Q: The target is a sulfurtransferase from Hyphomicrobiales.

Target sequence: MHADELTPEQAWHALVDRPSARLVDVRTEPEWLYVGEPDIAGTSKPLLKICWHVFPTMTVNEGFIDQLRASASPDDMLLFLCRSGGRSLAAARAAAAAGYRHAYSIAGGFEGPVDERGHRSTREGWKFAGLPWKQP

Starting minibinder sequence: MTLKEVKYRVMMLLQIFYLDKVEETEDEEDKEYILKAYLELIEMVEGNDKKASKAIKKFIEGALSKELIEKLEKLLKEFEKLAKEYKEENQ

Here is the predicted structure of the unmutated complex.
């Protein structure tokens, strides 16, 4: 596991225990609508939704850092979540380069990677860890 | 739903299937091909192309989510109907 990664369990504990911890979902609107999202209402914190790639072109969001600055301070602990870890790792590294000292990617993302049977959430990720989530 | 709303939802589901395909692929050249194919489908939907539905069904062949496939197929039927009506009204 990379030094700038946390497990979903570690991220949840940080959200519960640390006032400065923020969950940033960097997936796209289609994913929020058709796949679902983390349910962090129990932490009394809003889920921050700031896409890394822009629907429908799938280009990198050039406003990503500006949107982060509008929602979080440089001293906040930022916990980035995507589908299976790729986008959130890129997002965490971009945030670190922009001065966010406590930027982490959540290993396995929301759904986790596909296993050899073609199923997700069987090995790692937010859902596999049994953390709260909801689907519309 | 309006034609505009149906097209938007078709494009949203296309993006989900695109993400599945890209994640299943390790080769960067194949990922670029998949992106290009996806963007062509987006363009066909935006332009009310009568061939869009068939091309989309071919693009999603082998997809694992039966639920999302069923949602997309229903939207494609409505898209075909509304796009045909639009063309007839604007000739």
């Amino acid at each position: 596991m990379h030094a700038d990664e946390l497990t979903p369990e570690q991220a949840w504990h940080a959200l519960v225990d640390r006032p400065s911890a923020r969950l940033v979902d960097v997936r796209t609107e289609p994913e929020w609508l058709y796949v679902g999202e983390p349910d962090i209402a129990g932490t009394s914190k809003p889920l921050l939704k700031i896409c890394w790639h822009v629907f429908p072109t799938m280009t990198v969001n050039e406003g990503f850092i500006d949107q982060l600055r509008a929602s979080a301070s440089p001293d906040d602990m930022l916990l980035f979540l995507c589908r299976s870890g790729g986008r959130s790792l890129a997002a965490a590294r971009a945030a670190a380069a922009a001065g966010y000292r406590h930027a982490y990617s959540i290993a396995g993302g929301f759904e986790g990677p596909v296993d050899e049977r073609g199923h997700r959430s069987t090995r790692e990720g937010w859902k596999f860890a049994g953390l709260p989530w909801k689907q519309p | 739903m309006t034609l505009k709303e149906v097209k938007y939802r078709v494009m949203m589901l296309l993006q989900i299937f695109y993400l599945d395909k890209v994640e299943e692929t390790e080769d960067e050249e194949d990922k670029e091909y998949i992106l290009k194919a996806y963007l062509e489908l987006i363009e066909m939907v935006e332009g009310n192309d009568k061939k869009a539905s068939k091309a989309i069904k071919k693009f999603i062949e082998g997809a694992l989510s039966k639920e999302l496939i069923e949602k997309l197929e229903k939207l494609l039927k409505e898209f075909e109907k509304l796009a045909k009506e639009y063309k007839e009204e604007n000739q």

A: Every outcome here is a prediction drawn from computed models of the target and binder together, with neither structures nor binding measured.

Q: What does p.Met12Glu do in the binder's first helix?

A: The design ranks far worse. Met12 lies against the target's Glu29, Pro30, Leu33, Tyr34 and Phe55, whereas with glutamate the complex cannot be modeled with confidence. A negative charge probably suits this largely nonpolar patch poorly, especially beside Glu29. The parent sequence keeps methionine.

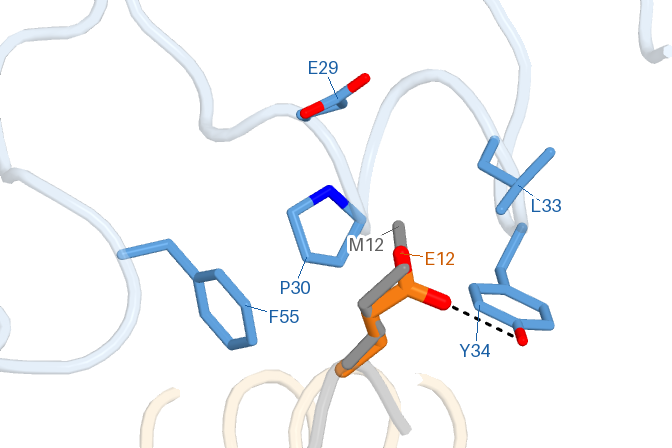
The p.Met12Glu site with target Glu29, Pro30, Leu33, Tyr34 and Phe55, showing the old side chain in gray, the new one in orange and target residues in blue. In every panel, a dashed line is a polar contact in that particular model; the text follows the consensus of the predictions, so the two can differ.

Q: What about p.Ser65Asp, in a binder loop?

A: It is predicted to be harmless but no help, so Ser65 stays. Neither residue keeps in contact with the target. Elsewhere, gains such as a hydrogen bond from binder Arg9 to target Tyr34 come with losses, including the salt bridge from binder Glu23 to target Arg83.

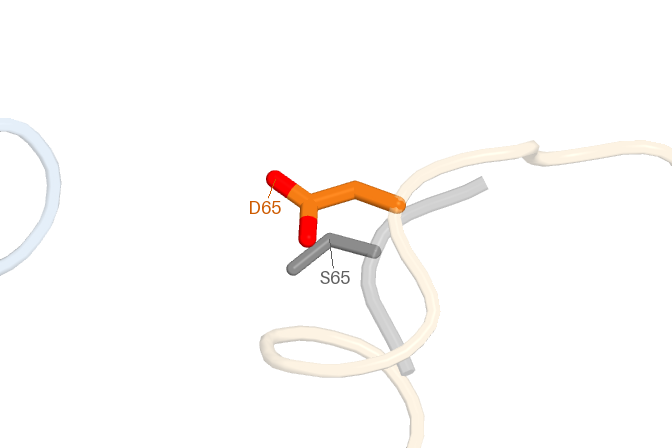
The p.Ser65Asp site, with no target residue near enough to draw.

Q: Back in the first helix, how does p.Tyr18Phe fare?

A: It ranks about level with the parent sequence and is not adopted. Both rings rest on target Met58, which suggests that the tyrosine hydroxyl adds little. Binder Tyr8 also gains packing against target Glu29.

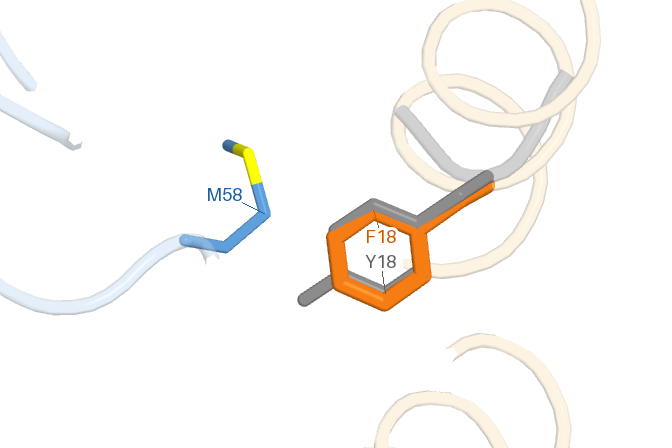
The p.Tyr18Phe replacement beside target Met58.

Q: And p.Leu13Met, in the same helix?

A: This is predicted to weaken binding, so Leu13 remains. Methionine still meets target Tyr34, as leucine does, but binder Leu68 loses its hold on that ring. The branched, less flexible leucine may support the packing around Tyr34 better.

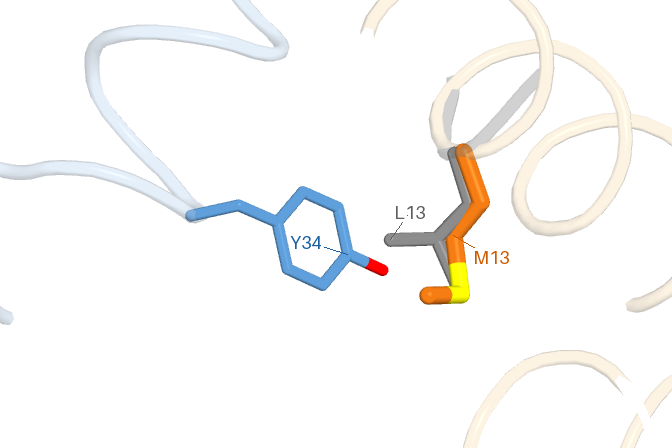
The p.Leu13Met replacement beside target Tyr34.

Q: What happens one turn earlier with p.Arg9Tyr?

A: The design ranks worse and is set aside. Arg9 only grazes target Leu33 and Tyr34, and tyrosine makes no lasting contact. So small a loss does not clearly explain the result.

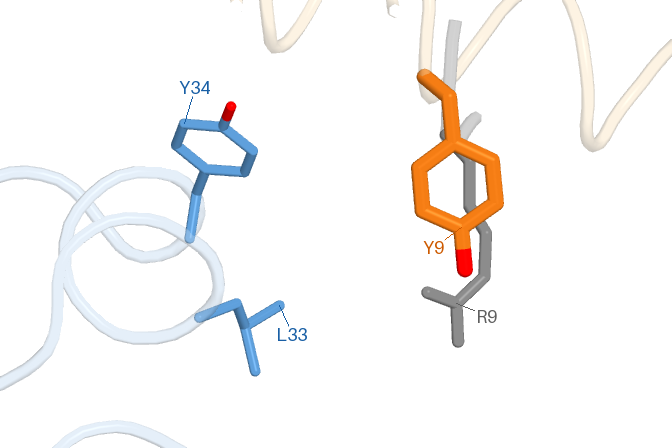
The p.Arg9Tyr site with target Leu33 and Tyr34.

Q: How about its neighbor, with p.Tyr8Leu?

A: The replacement is predicted to strengthen binding, and this design becomes the parent sequence. Tyr8 hydrogen-bonds to target Glu29 and leans on Phe55, while leucine keeps just the Phe55 contact. Meanwhile binder Leu19 gains target Arg87, and binder Leu68 slips off Tyr34. A smaller nonpolar side chain may let the helix settle better, and the hydrogen bond appears dispensable.

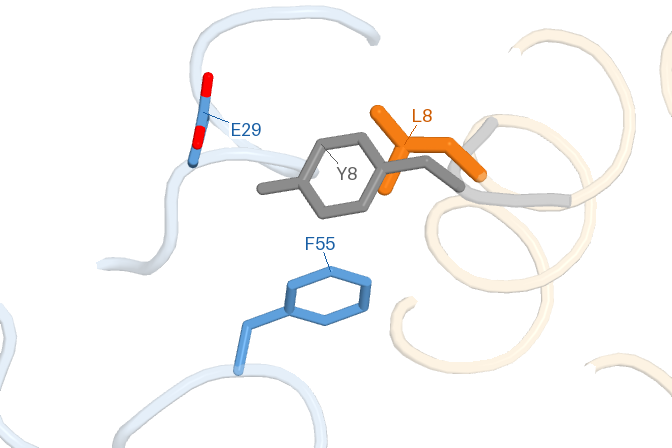
The p.Tyr8Leu replacement with target Glu29 and Phe55.

Q: What follows from p.Gln15Ser, further along that helix?

A: It ranks better, so Ser15 joins Leu8 in the parent sequence. Glutamine hydrogen-bonds to target Thr28 and packs against Thr28, Pro30, Phe55 and Met58; serine retains only Phe55. However, binder Leu19 now reaches Met58 and binder Lys71 reaches Tyr34, although Glu23 loses its salt bridge to target Arg83. Removing bulk here plausibly helps the surrounding surfaces fit together.

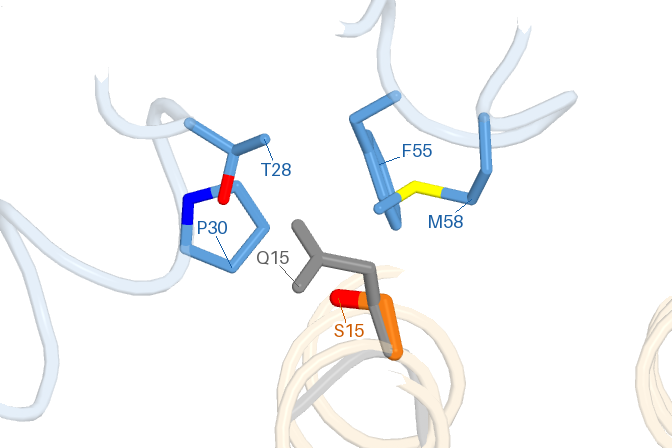
The p.Gln15Ser replacement with target Thr28, Pro30, Phe55 and Met58.

Q: What does p.Ile16Leu do next door?

A: Predicted binding is essentially unchanged, and Ile16 is kept. Both isomers sit against target Pro30, Glu31 and Tyr34, so either nonpolar shape seems to fit, even though binder Lys71 loses Tyr34 in the leucine design.

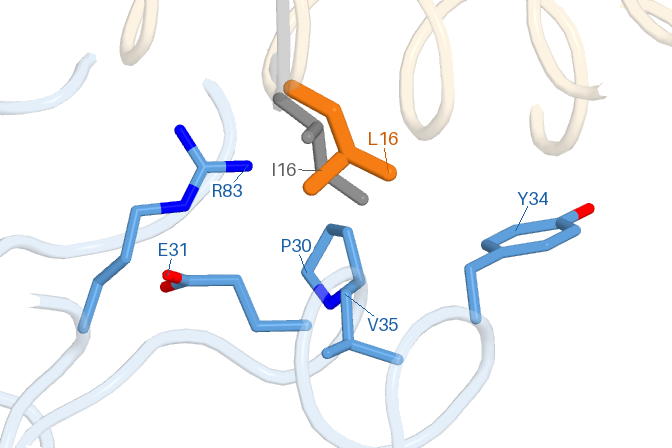
The p.Ile16Leu replacement with target Pro30, Glu31, Tyr34, Val35 and Arg83.

Q: In the binder's second helix, what comes of p.Leu35Asn?

A: It ranks about the same, leaving the parent sequence as it is. Leucine and asparagine each just brush target Thr57, so the added polar group finds no steady partner.

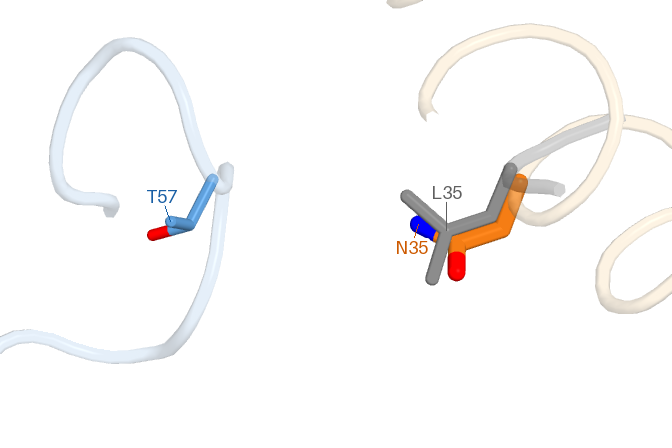
The p.Leu35Asn replacement near target Thr57.

Q: And p.Leu35His at that position?

A: Histidine is predicted to be helpful and is carried forward. Where leucine makes only a glancing contact, it hydrogen-bonds to the backbone of target Thr57, and binder Ser15 gains contact with Met58. Since asparagine brings no gain, the ring's reach and geometry probably matter more than polarity alone.

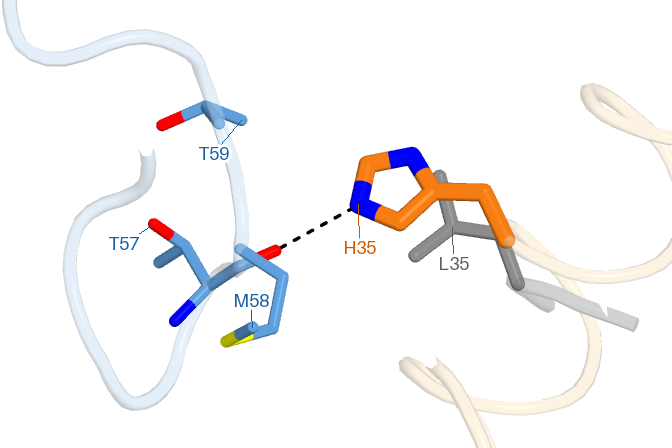
The p.Leu35His replacement with target Thr57, Met58 and Thr59.

Q: How does p.Leu19Phe, in the first helix, compare with this parent sequence?

A: It ranks worse, so Leu19 stays. Leucine fits against target Glu31, Met58 and Arg87. Phenylalanine keeps these and adds Thr28 and His53, but binder Ser15 loses Met58. The larger ring may hold the neighboring helix surface away, offsetting its own wider contact.

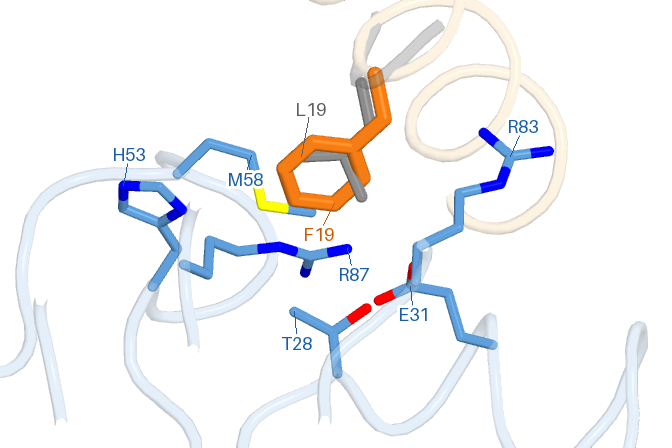
The p.Leu19Phe replacement with target Thr28, Glu31, His53, Met58, Arg83 and Arg87.

Q: What is the effect of p.Met12Arg?

A: It is predicted to be harmful and is dropped. Arginine forms a salt bridge with target Glu29 and preserves methionine's packing on Pro30, Leu33, Tyr34 and Phe55. Yet binder Ser15 loses Met58, Ile16 loses Glu31, and Lys71 loses Tyr34. Taken with the glutamate design, this suggests that the patch prefers a nonpolar side chain to either charge.

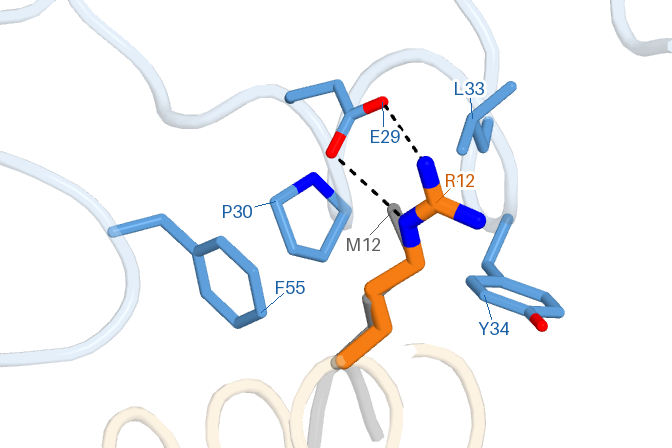
The p.Met12Arg replacement with target Glu29, Pro30, Leu33, Tyr34 and Phe55.

Q: What about p.Glu23Arg, later in the first helix?

A: The model predicts weaker binding, so Glu23 is retained. Glutamate hydrogen-bonds to target Ser84 and forms a salt bridge with Arg120. Arginine keeps the hydrogen bond but loses the bridge, and its positive charge is probably unwelcome near target Arg83 and Arg120.

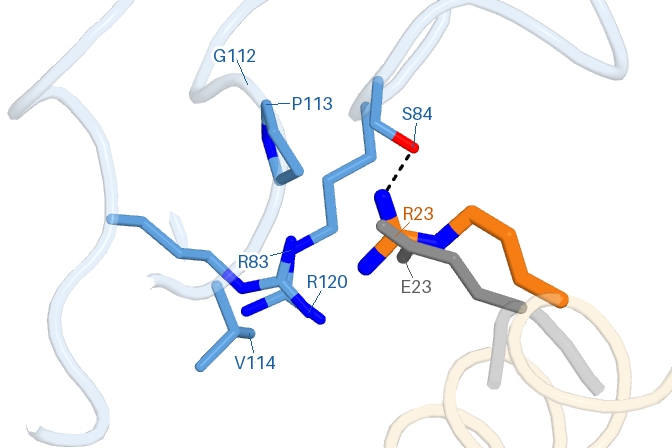
The p.Glu23Arg replacement with target residues including Arg83, Ser84 and Arg120.

Q: Returning to binder position 9, how does p.Arg9Lys do?

A: This design ranks on a par with the parent sequence, which keeps Arg9. Both residues lightly touch target Tyr34. Given the tyrosine result, a flexible, positively charged side chain may suit this edge, though the contacts do not show why.

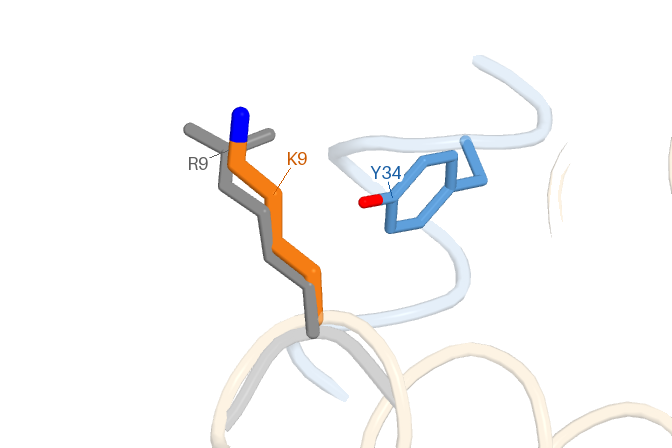
The p.Arg9Lys replacement near target Tyr34.

Q: What does p.Tyr38Asp do in the second helix?

A: It ranks far worse and is discarded. Tyr38 hydrogen-bonds to the backbone of target Pro56 and lies across Pro56 and Met58. Aspartate scarcely reaches either, and a new contact from binder Ile42 to Pro56 does not make up for it. The short, charged side chain apparently replaces neither the ring's surface nor its hydrogen bond.

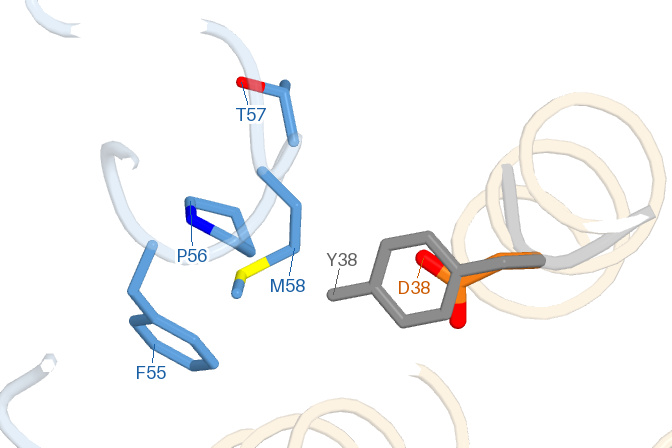
The p.Tyr38Asp replacement with target Phe55, Pro56, Thr57 and Met58.

Q: In the binder's fourth helix, what about p.Glu73Lys?

A: The charge reversal is predicted to be harmless, with no gain, and is not kept. Neither side chain has a steady target contact, which probably explains the tolerance.

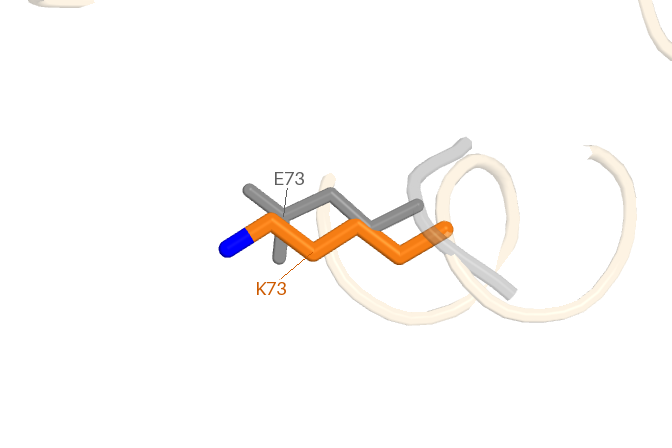
The p.Glu73Lys site, with no target residue close enough to show.

Q: And p.Leu68Tyr, in that same helix?

A: The ranking hardly moves, so Leu68 remains. Leucine skims target Tyr34, and tyrosine skims Tyr34, Val35 and Arg83. The larger ring comes near more of the target without packing firmly.

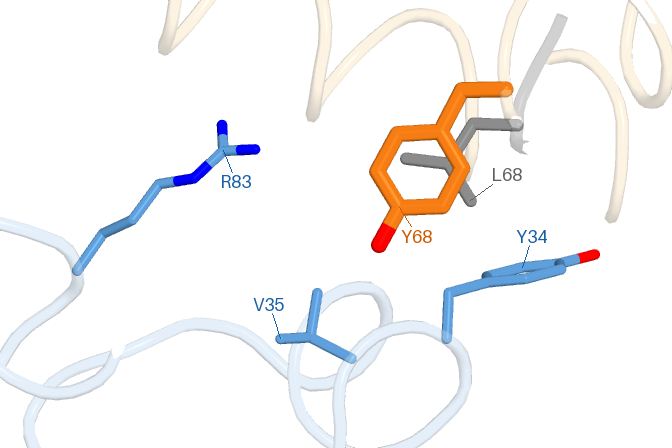
The p.Leu68Tyr replacement with target Tyr34, Val35 and Arg83.

Q: How does p.Leu75Lys fare, further along?

A: It ranks about the same and is not adopted. Leucine's faint contact with target Tyr34 disappears with lysine, as do the contacts of binder Met12 with Tyr34 and Ser15 with Met58. The contacts leave it unclear why these losses cost so little.

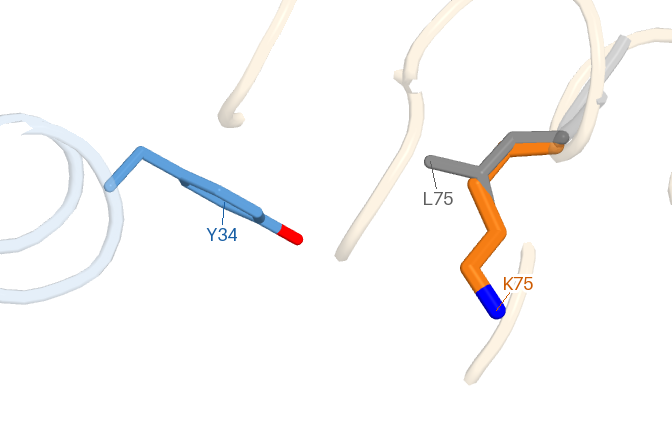
The p.Leu75Lys site with target Tyr34.

Q: What happens with p.Leu39Ile, in the second helix?

A: Predicted binding holds steady, and the parent sequence keeps Leu39. Either residue packs against target Thr57, so the position of the branch seems to matter little.

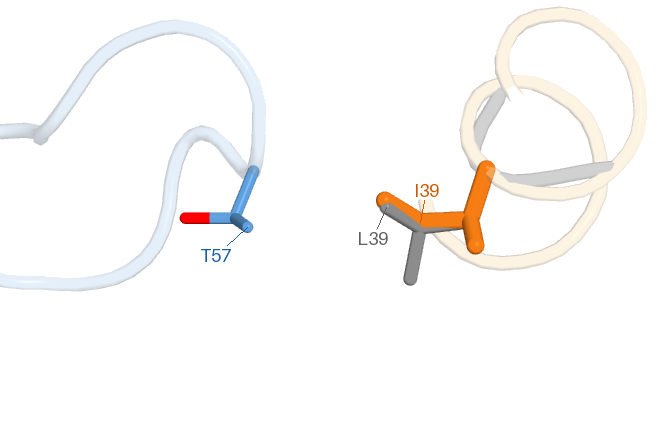
The p.Leu39Ile replacement beside target Thr57.

Q: Which design is best overall?

A: The one combining p.Tyr8Leu, p.Gln15Ser and p.Leu35His. It ranks far better than the starting design, and its interface is modeled with confidence.

Final sequence: MTLKEVKLRVMMLLSIFYLDKVEETEDEEDKEYIHKAYLELIEMVEGNDKKASKAIKKFIEGALSKELIEKLEKLLKEFEKLAKEYKEENQ

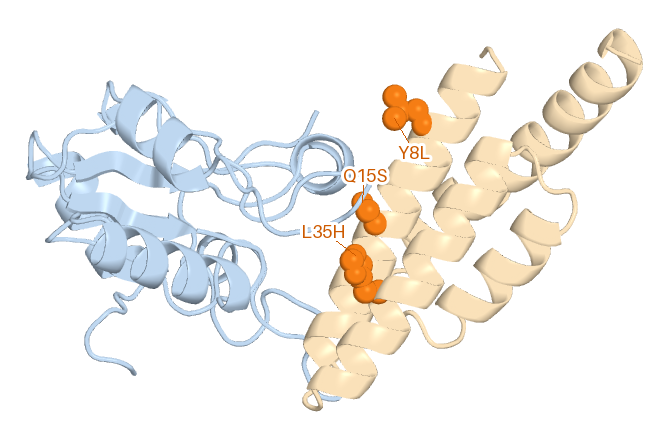
The whole final complex, with the target in pale blue, the binder in pale orange and the side chains that differ from the start as orange spheres.

Q: What does this target want from a binder?

A: The predictions favor a largely nonpolar first-helix face against the target's Pro30, Leu33, Tyr34, Phe55 and Met58. On the binder, that means methionine at 12, leucine at 8, 13 and 19, isoleucine or leucine at 16, and tyrosine or phenylalanine at 18, with a small serine at 15. Further along, the acidic Asp20 pairs with target Arg83 and Arg120, and Glu23 with Arg120 and Ser84.

On the second helix, they favor side chains that hydrogen-bond to the backbone of a target loop: Tyr38 to Pro56, with its ring also covering Met58, and His35 to Thr57. Leucine or isoleucine serves at 39. The replacements at the peripheral binder positions 65, 68, 73 and 75 make little difference.

The predictions argue against either charge at binder position 12, a short acidic residue at 38, a positive charge at 23, extra bulk at 15 or 19, methionine at 13 and tyrosine at 9. Overall, they appear to reward the fit of the whole surface more than added contacts from any single side chain.